Substitutions in a nanobody designed against bacterial thioredoxin

The target, a bacterial thioredoxin: MQGLIFDVDLPDFERQVIQASAEGPVMVDFWADWCAPCHAIAPHLQRVVQELEGEVRLAKVEVDEGDNMKLAGRYRLRGFPTLILFRDGQEVDRFSGARASHWIRDWLEQRI

The starting binder, a nanobody (VHH) of 122 residues: QVQLVESGGGVVQPGRSLRLSCAASGFTFSSRAMGWYRQAPGKQRELVASINNSGSKTNYADSVKGRFTISRDNSKNTMYLQMNSLKPEDTAVYYCATMSERPGGVVEFSHWGQGTQVTVSS

In silico complex, binder last:
């Protein structure tokens, strides 16, 4: 079983995100090591996901690992961090940029 | 002022090589990820290759993987693209780009060079 927060790369993205989102919403965090706001939002994402106790799971995609930049191209990402929420195999909505915990929680609650 | 100046483009026959350079100034080069994009006539600008701040991680478009090599020399504030086995479909204007933080806490490509033309014709 996948944990609440997990890393995903291109080869597993279909199974661990797209297909898994049929069993409950999956939010994807597209991030990079050199991206300071990506590091700033990370503890807020973790806090919100844990507080929601499995109502949404968080998949983390480091875009510089392996061939993961192909996912950034597939979803036409314009910058980082970009968060995309999936449900039933489909993108529900997305946002980019660092946000505080209350903003992220409200954003998710309106969409899950 | 951030400046990016591409050079090394030209007209070559298929199968030949070119090396593009991107001279950077006006920012801390070693702290930023860099990329090469290209735009062929009538097409959207596409990512060709990218490289992280240290040069330890690289990514390539499938169409150039195995033929092109991106690199950087942080001591010279310069990024390179070695283009081997050039094909007519590689004909495009090539741009170097750097990523920077924008308002709203997002990092995206925000500065571009003026481009250098690469033409591959038989």
């Amino acid at each position: 079983m996948q944990g609440l927060i997990f890393d995903v790369d291109l080869p597993d993205f279909e199974r661990q995100v797209i297909q898994a989102s049929a069993e409950g919403p999956v939010m994807v965090d597209f991030w990079a090591d050199w991206c300071a706001p990506c590091h700033a939002i990370a503890p807020h994402l973790q806090r919100v996901v844990q507080e929601l106790e499995g109502e949404v799971r968080l998949a983390k995609v480091e875009v510089d690992e392996g061939d993961n930049m192909k996912l950034a191209g597939r979803y036409r990402l314009r910058g980082f961090p970009t968060l995309i929420l999936f449900r039933d195999g489909q993108e529900v909505d997305r946002f980019s940029g660092a946000r505080a915990s209350h903003w992220i929680r409200d954003w998710l609650e309106q969409r899950i | 002022q951030v400046q990016l100046v591409e050079s090394g483009g030209g007209v070559v026959q298929p199968g030949r090589s070119l090396r593009l350079s991107c001279a950077a100034s006006g920012f801390t080069f070693s702290s930023r990820a860099m990329g090469w994009y290209r735009q062929a006539p009538g097409k959207q600008r596409e990512l060709v290759a990218s490289i992280n701040n240290s040069g330890s991680k690289t990514n390539y478009a499938d169409s150039v993987k195995g033929r092109f090599t991106i690199s950087r020399d942080n001591s010279k504030n310069t990024m390179y693209l070695q283009m081997n086995s050039l094909k007519p479909e590689d004909t495009a204007v090539y741009y170097c780009a750097t990523m920077s933080e924008r308002p709203g806490g997002v990092v995206e490509f925000s500065h571009w060079g003026q481009g250098t033309q690469v033409t591959v014709s038989s």

Residues are numbered sequentially along each chain, not by an antibody scheme. All structures and binding effects described here are computed, and none has been measured.

The site includes a largely nonpolar patch formed by the target's Trp34, Cys35, Pro37 and Phe80. The binder's Ala33, in CDR1, rests against target Trp34. In CDR3, Met99 lies against target Trp34 and Phe80, Glu101 meets target Pro37, and the stretch from Gly105 to Val107 runs along the patch, making backbone hydrogen bonds to target Ala98 and Phe80.

Beside this patch is a charged region. The binder's Lys57, Asp62 and Lys65 form salt bridges with the target's Glu65, Lys70 and Asp67, respectively, while binder Asn59 hydrogen-bonds to target Asp64 and touches target Met69. Each variant is made from, and compared with, the best design so far, called the reference. Initially this is the starting binder.

1. If we introduce Val107Ala in CDR3, should we expect the binder to improve? No, expect a decline. In the reference, Val107 nestles against the target's Trp34, Cys35 and Pro37, and its backbone hydrogen-bonds to that of target Phe80. The alanine variant cannot be placed reliably on the target, so its contacts are unknown. Removing two methyl groups probably leaves this nonpolar spot underfilled.

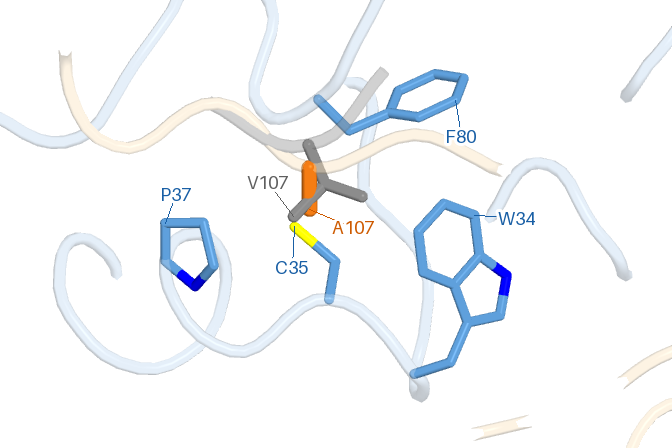
Binder Val107Ala, with the old side chain in gray, the new one in orange, and the target's Trp34, Cys35, Pro37 and Phe80 in blue. Each close-up shows one of several predicted models, with close polar atoms joined by dashes; a bond that most other predictions lack is treated as absent in the text.

2. Would you expect Asn52Gly in CDR2 to help this binder engage the target? No, it is predicted to hinder engagement. Asn52 only grazes the target's Trp34 and Asp64, and the variant has no dependable bound model, so contacts explain little. One possibility is that the asparagine side chain helps hold CDR2 in shape, which glycine cannot do.

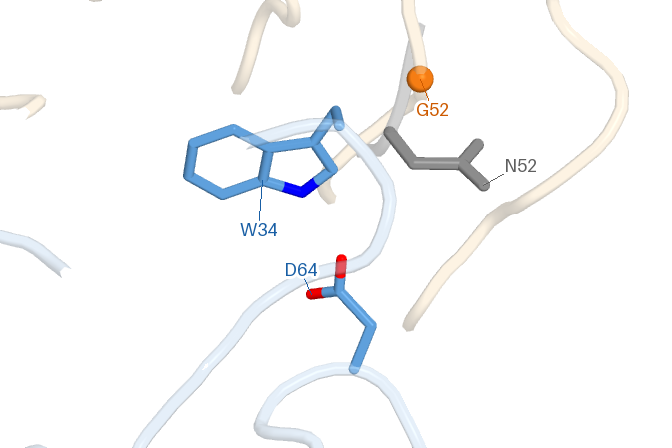
Binder Asn52Gly beside the target's Trp34 and Asp64.

3. How would binding shift if the binder took on Asn52Ser? It would likely weaken, according to the prediction. Serine keeps a polar group at this position near target Trp34 and Asp64, yet the binding mode is again uncertain. Polarity alone seems insufficient, and the reach or hydrogen-bonding pattern of asparagine's amide may matter.

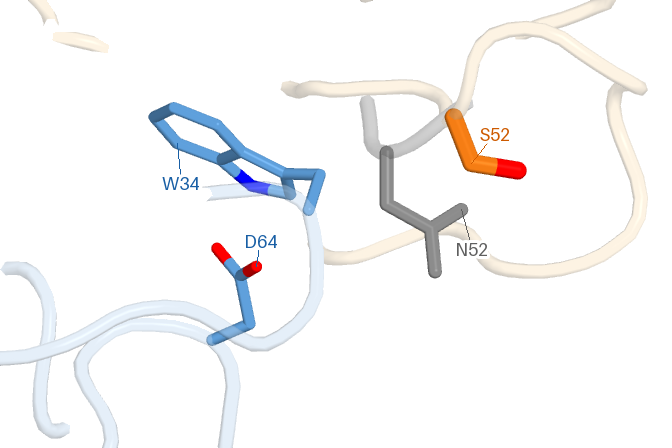
Binder Asn52Ser with the target's Trp34 and Asp64.

4. Which label fits Asn52Tyr together with Val107Leu: beneficial, detrimental or neutral? Detrimental, by a large computed margin. The complex is too uncertain to show new contacts. Leucine is longer than valine and branches farther from the backbone, so it may fit poorly against target Trp34, Cys35 and Pro37. Tyrosine meanwhile puts a large ring where asparagine brushes target Trp34 and Asp64. Either substitution, or both, could be responsible.

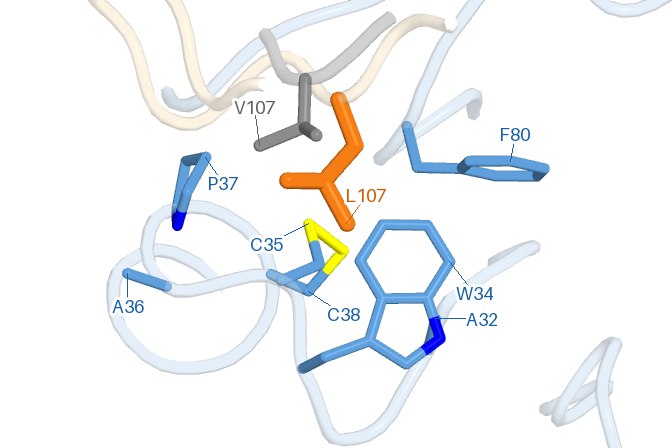
Binder Val107Leu, laid onto the reference's pose, among target residues including Trp34, Cys35, Pro37 and Phe80.

5. Would the binder bind better or worse after Glu101Asp and Gly105Arg, both in CDR3? Much worse, the prediction indicates. In the reference, Glu101 leans on target Pro37 and Gly105 pairs its backbone with target Ala98, while the variant yields no trustworthy arrangement. Aspartate keeps the charge but shortens the reach, and arginine adds a long, charged side chain where the backbones meet. Their effects cannot be separated here.

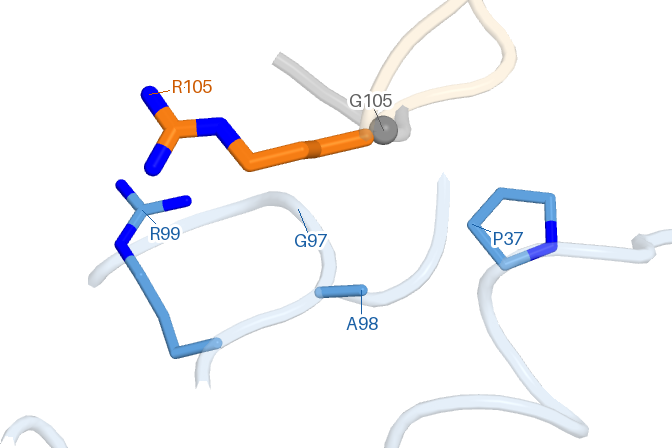
Binder Gly105Arg near the target's Pro37, Gly97, Ala98 and Arg99.

6. If we introduce Gly105Trp alone, should we expect an improvement? No, expect a steep decline. The variant's placement is unresolved, so the fate of the hydrogen bond to target Ala98 is unknown. Glycine permits backbone angles and close approaches that are costly for other residues, and CDR3 may rely on that freedom to lie comfortably along this target loop.

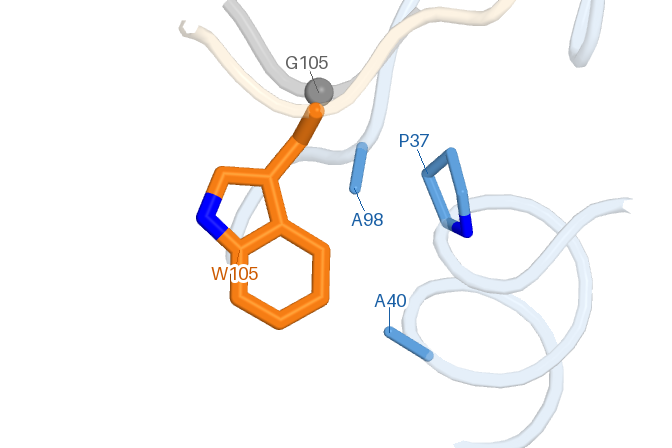
Binder Gly105Trp with the target's Pro37, Ala40 and Ala98.

7. Would you expect Val106Ser in CDR3 to help engagement? No, it is expected to hinder it severely. Val106 covers the target's Gly79 and Phe80, and no convincing complex emerges with serine in its place. A small hydroxyl side chain offers less nonpolar surface and is harder to withdraw from water, which plausibly makes it a poor partner for this loop.

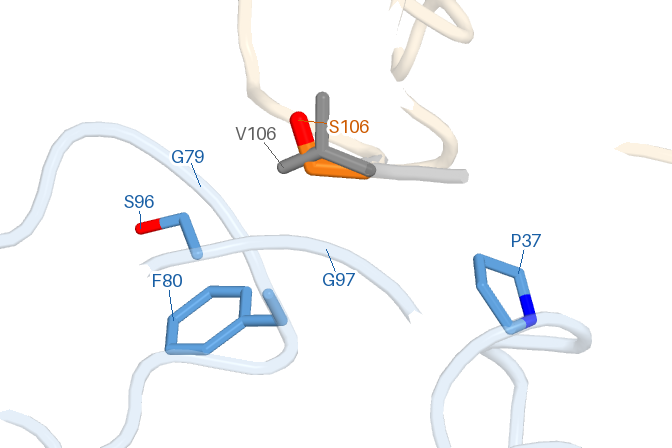
Binder Val106Ser among the target's Pro37, Gly79, Phe80, Ser96 and Gly97.

8. How would binding shift with Asn52Pro in CDR2 and Gly104Met in CDR3? It is predicted to weaken sharply. Both original residues sit at the margin, Asn52 skimming target Trp34 and Asp64, and Gly104 skimming target Gly97, Ala98 and Arg99. Such light contacts do not explain the loss, and the variant has no reliable pose to inspect. Both substitutions restrict the backbone, so either loop might be distorted.

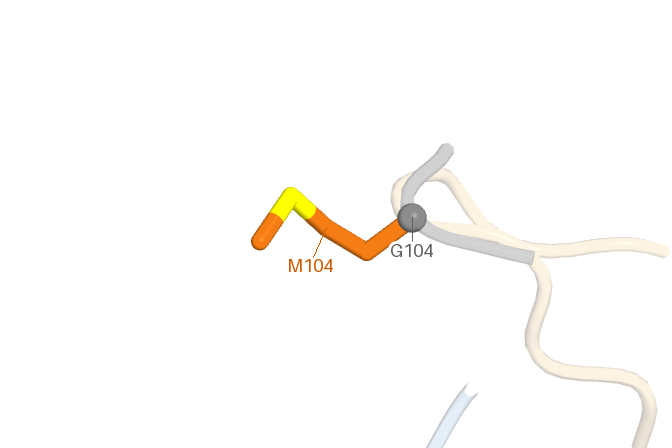
Binder Gly104Met, with no target residue close enough to be drawn.

9. Is Val107Trp best labelled beneficial, detrimental or neutral? Strongly detrimental, as modelled. Valine's fit against target Trp34, Cys35 and Pro37 gives way to an ill-defined complex, probably because the indole ring is too large. Crowding could also strain the backbone bond to target Phe80. Since alanine fares poorly too, the position appears to need a particular size as well as nonpolar character.

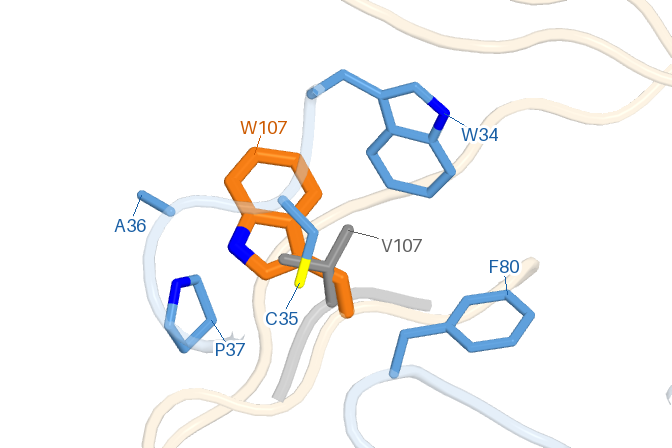
Binder Val107Trp beside the target's Trp34, Cys35, Ala36, Pro37 and Phe80.

10. Would the binder bind better or worse after Asn53Pro in CDR2? Much better, by prediction. Asn53 makes only glancing contact with target Trp34, whereas Pro53 settles against it. Proline's nonpolar ring is a good partner for an aromatic side chain, and its restricted backbone may also steady CDR2. This variant becomes the reference, and Pro53 is carried forward.

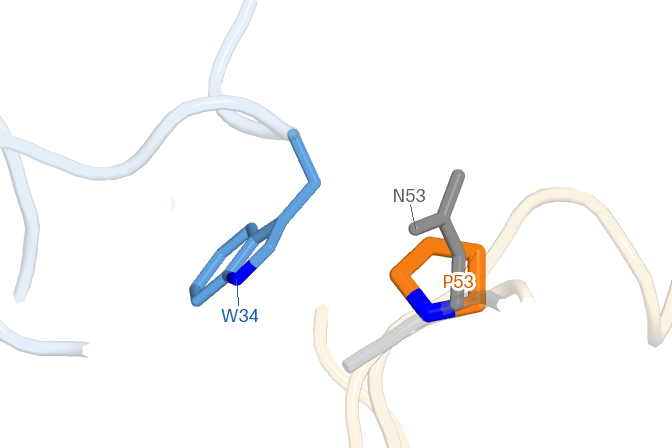
Binder Asn53Pro next to the target's Trp34.

11. If we introduce Val106Tyr, should we expect the binder to improve? No, expect a decline. Valine lies against target Gly79 and Phe80, but tyrosine meets target Gly97 instead. The neighbouring binder Val107 gains packing against target Phe80, which evidently does not compensate. Taken with the serine result, this suggests that a compact nonpolar side chain suits position 106.

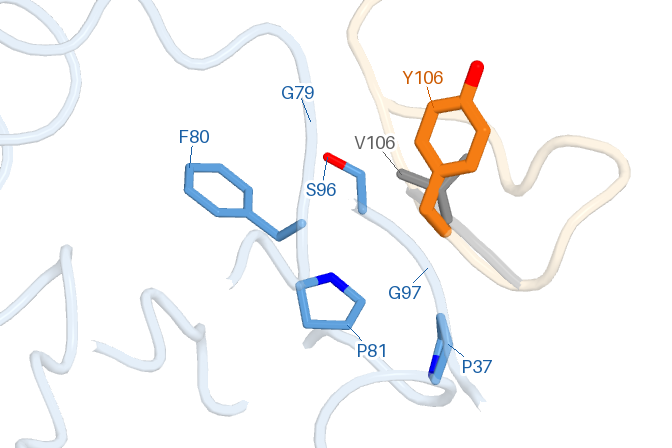
Binder Val106Tyr among target residues including Gly79, Phe80, Pro81 and Gly97.

12. Would you expect Pro53Ala with Glu101Asp to help engagement? No, the pair is predicted to hinder it greatly. In the reference these positions contact target Trp34 and Pro37, respectively, and the variant cannot be positioned with any assurance. Losing the proline ring and shortening the acid could each remove useful packing, but neither can be singled out.

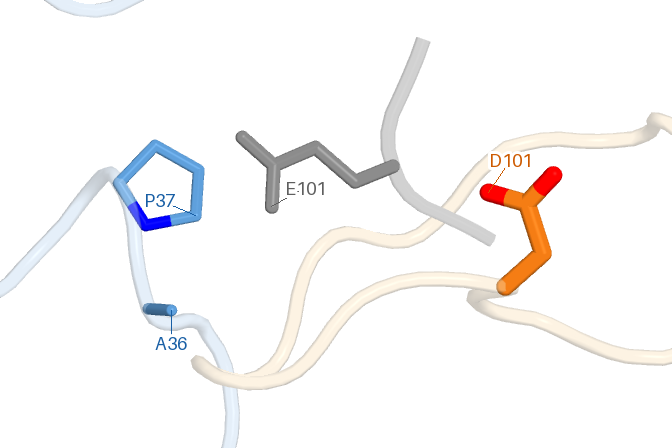
Binder Glu101Asp, laid onto the reference's pose, near the target's Ala36 and Pro37.

13. How would binding shift if the binder took on Glu101Asn? A large weakening is expected. Glutamate rests against target Pro37, while the shorter asparagine hardly reaches it. Glutamate's extra methylene probably supplies the packing, although the charge is also lost here. The poor showing of both Asp101 variants is consistent with a need for length, but each contains another substitution.

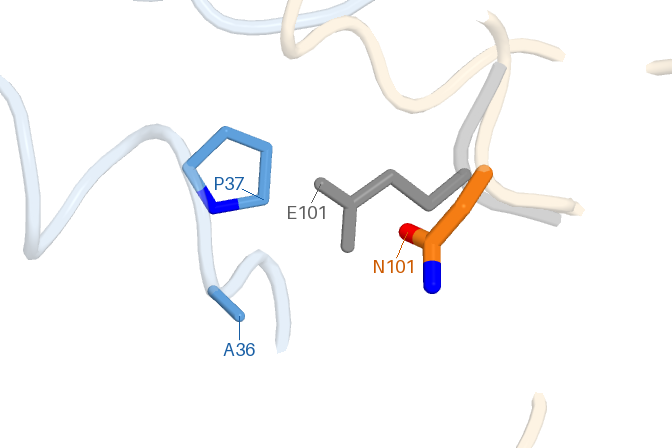
Binder Glu101Asn with the target's Ala36 and Pro37.

14. Which label fits Gly105Val: beneficial, detrimental or neutral? Detrimental, with a large predicted loss. The reference's backbone bond to target Ala98 cannot be checked in the variant, whose bound geometry is unsettled. Valine is much smaller than tryptophan, but it branches right beside the backbone, so the result supports the idea that this position needs glycine's freedom.

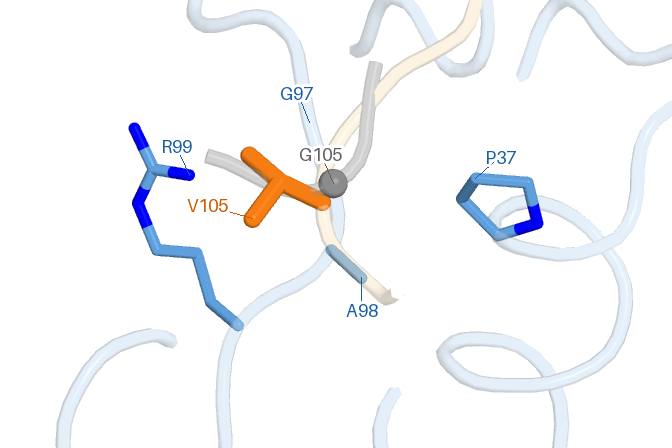
Binder Gly105Val near the target's Pro37, Gly97, Ala98 and Arg99.

15. Would the binder bind better or worse after Phe109Trp and Ser110Thr in CDR3? Much better, as computed. Neither original residue has a lasting contact with the target. Afterwards Trp109 just brushes target Arg78, Thr110 still has no steady partner there, and binder Val107 loses its packing against target Trp34. These contacts do not explain the gain. The new side chains might brace CDR3, but neither can be credited alone. Both are carried forward with Pro53 in the new reference.

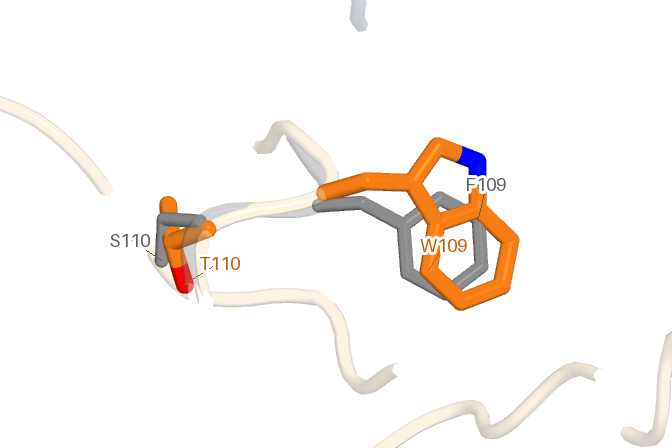
Binder Phe109Trp and Ser110Thr, with no target residue close enough to be drawn.

16. If we introduce Pro53Gly, should we expect an improvement? No, expect a large decline. Proline sits against target Trp34, whereas glycine keeps no consistent contact with the target. Binder Val107 regains its contact with that tryptophan without rescuing the variant. This single substitution strengthens the inference that proline contributes through its ring's packing, its rigidity, or both.

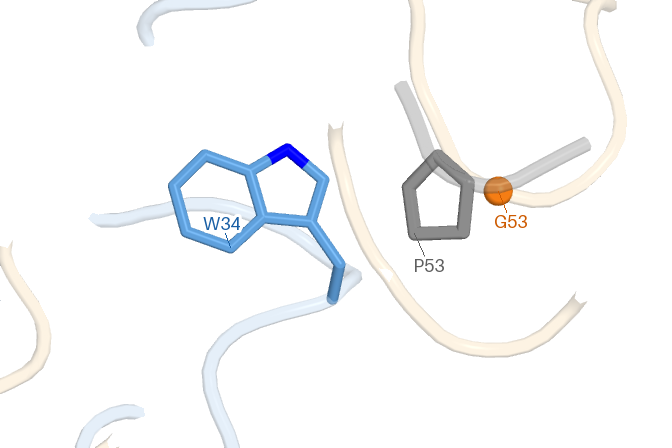
Binder Pro53Gly beside the target's Trp34.

17. Would you expect Ala33Trp in CDR1 with Asn52Lys in CDR2 to help engagement? No, predicted engagement suffers badly. Binder Trp33 keeps alanine's contact with target Trp34 and extends to target Asp64. Binder Lys52 lightly touches target Asp33 and Asp64, where asparagine grazes target Trp34 and Asp64, and binder Val107 again meets target Trp34. The added packing does not account for a loss. The indole may shield the target's acid from water, or CDR2 may miss its asparagine.

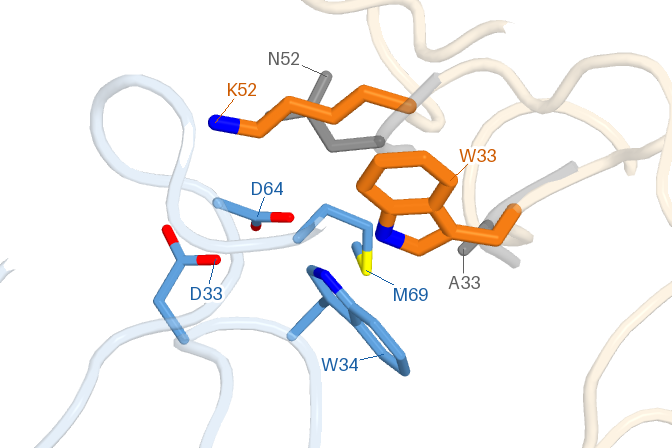
Binder Ala33Trp and Asn52Lys with the target's Asp33, Trp34, Asp64 and Met69.

18. How would binding shift with Gly104Tyr and Gly105Asn? It is predicted to weaken greatly. Where Gly104 only skirts the target, Tyr104 makes a backbone hydrogen bond to target Ala98 and lies along target Arg99. Asn105 keeps the backbone bond to target Ala98 and also presses against that residue, and binder Val106 gains contact with target Gly97. However, binder Glu101 loses its packing against target Pro37. CDR3 may accommodate the new side chains at the price of strain and of that contact, though the share of each substitution is unknown.

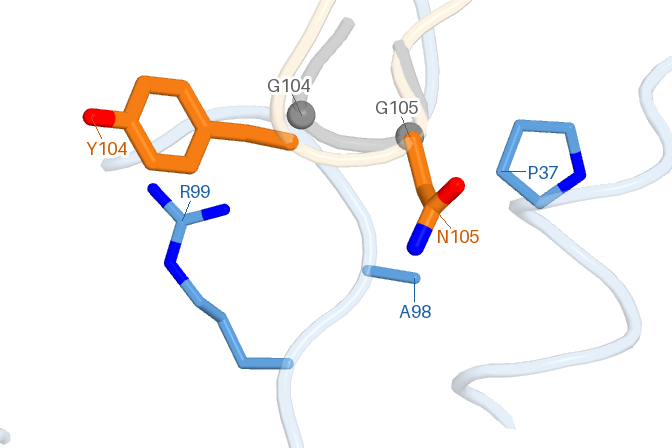
Binder Gly104Tyr and Gly105Asn near the target's Pro37, Ala98 and Arg99.

The best design overall is variant 15, which differs from the start by Asn53Pro, Phe109Trp and Ser110Thr. It is predicted to bind far better than the starting binder, and its interface is modelled with confidence.

Its sequence is: QVQLVESGGGVVQPGRSLRLSCAASGFTFSSRAMGWYRQAPGKQRELVASINPSGSKTNYADSVKGRFTISRDNSKNTMYLQMNSLKPEDTAVYYCATMSERPGGVVEWTHWGQGTQVTVSS

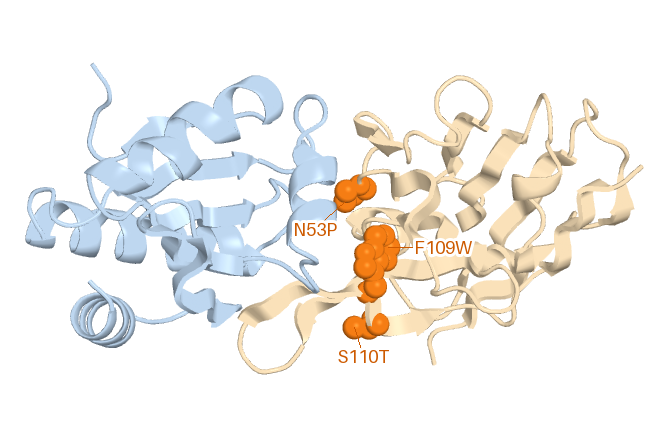
The whole final complex, with the target in pale blue, the binder in pale orange, and the side chains that differ from the start as orange spheres.

Against this thioredoxin, the predictions favor compact nonpolar side chains on the patch around the target's Trp34, Pro37 and Phe80. In the binder, that means proline at 53 against target Trp34, valine at 106 over target Gly79 and Phe80, and valine at 107 against target Cys35 and Pro37, with its backbone bonded to target Phe80. They also favor glycine at 105 for backbone pairing with target Ala98, and glutamate at 101 to reach target Pro37. Binder Asn52 and the pair Trp109 and Thr110 are preferred despite little direct contact, possibly because they support the loops.

The binder's Met99 and its polar contacts through Lys57, Asn59, Asp62 and Lys65 persist in the final model, but no variant tests them. Binder Ala33 and Gly104 change only alongside other positions, so keeping them small is a precaution. The predictions argue against shrinking or enlarging either valine, giving position 105 a side chain, shortening residue 101, or replacing Asn52 or Pro53. They also caution against adding bulk merely to touch more of the target, since a variant can gain contacts and still be expected to bind far worse.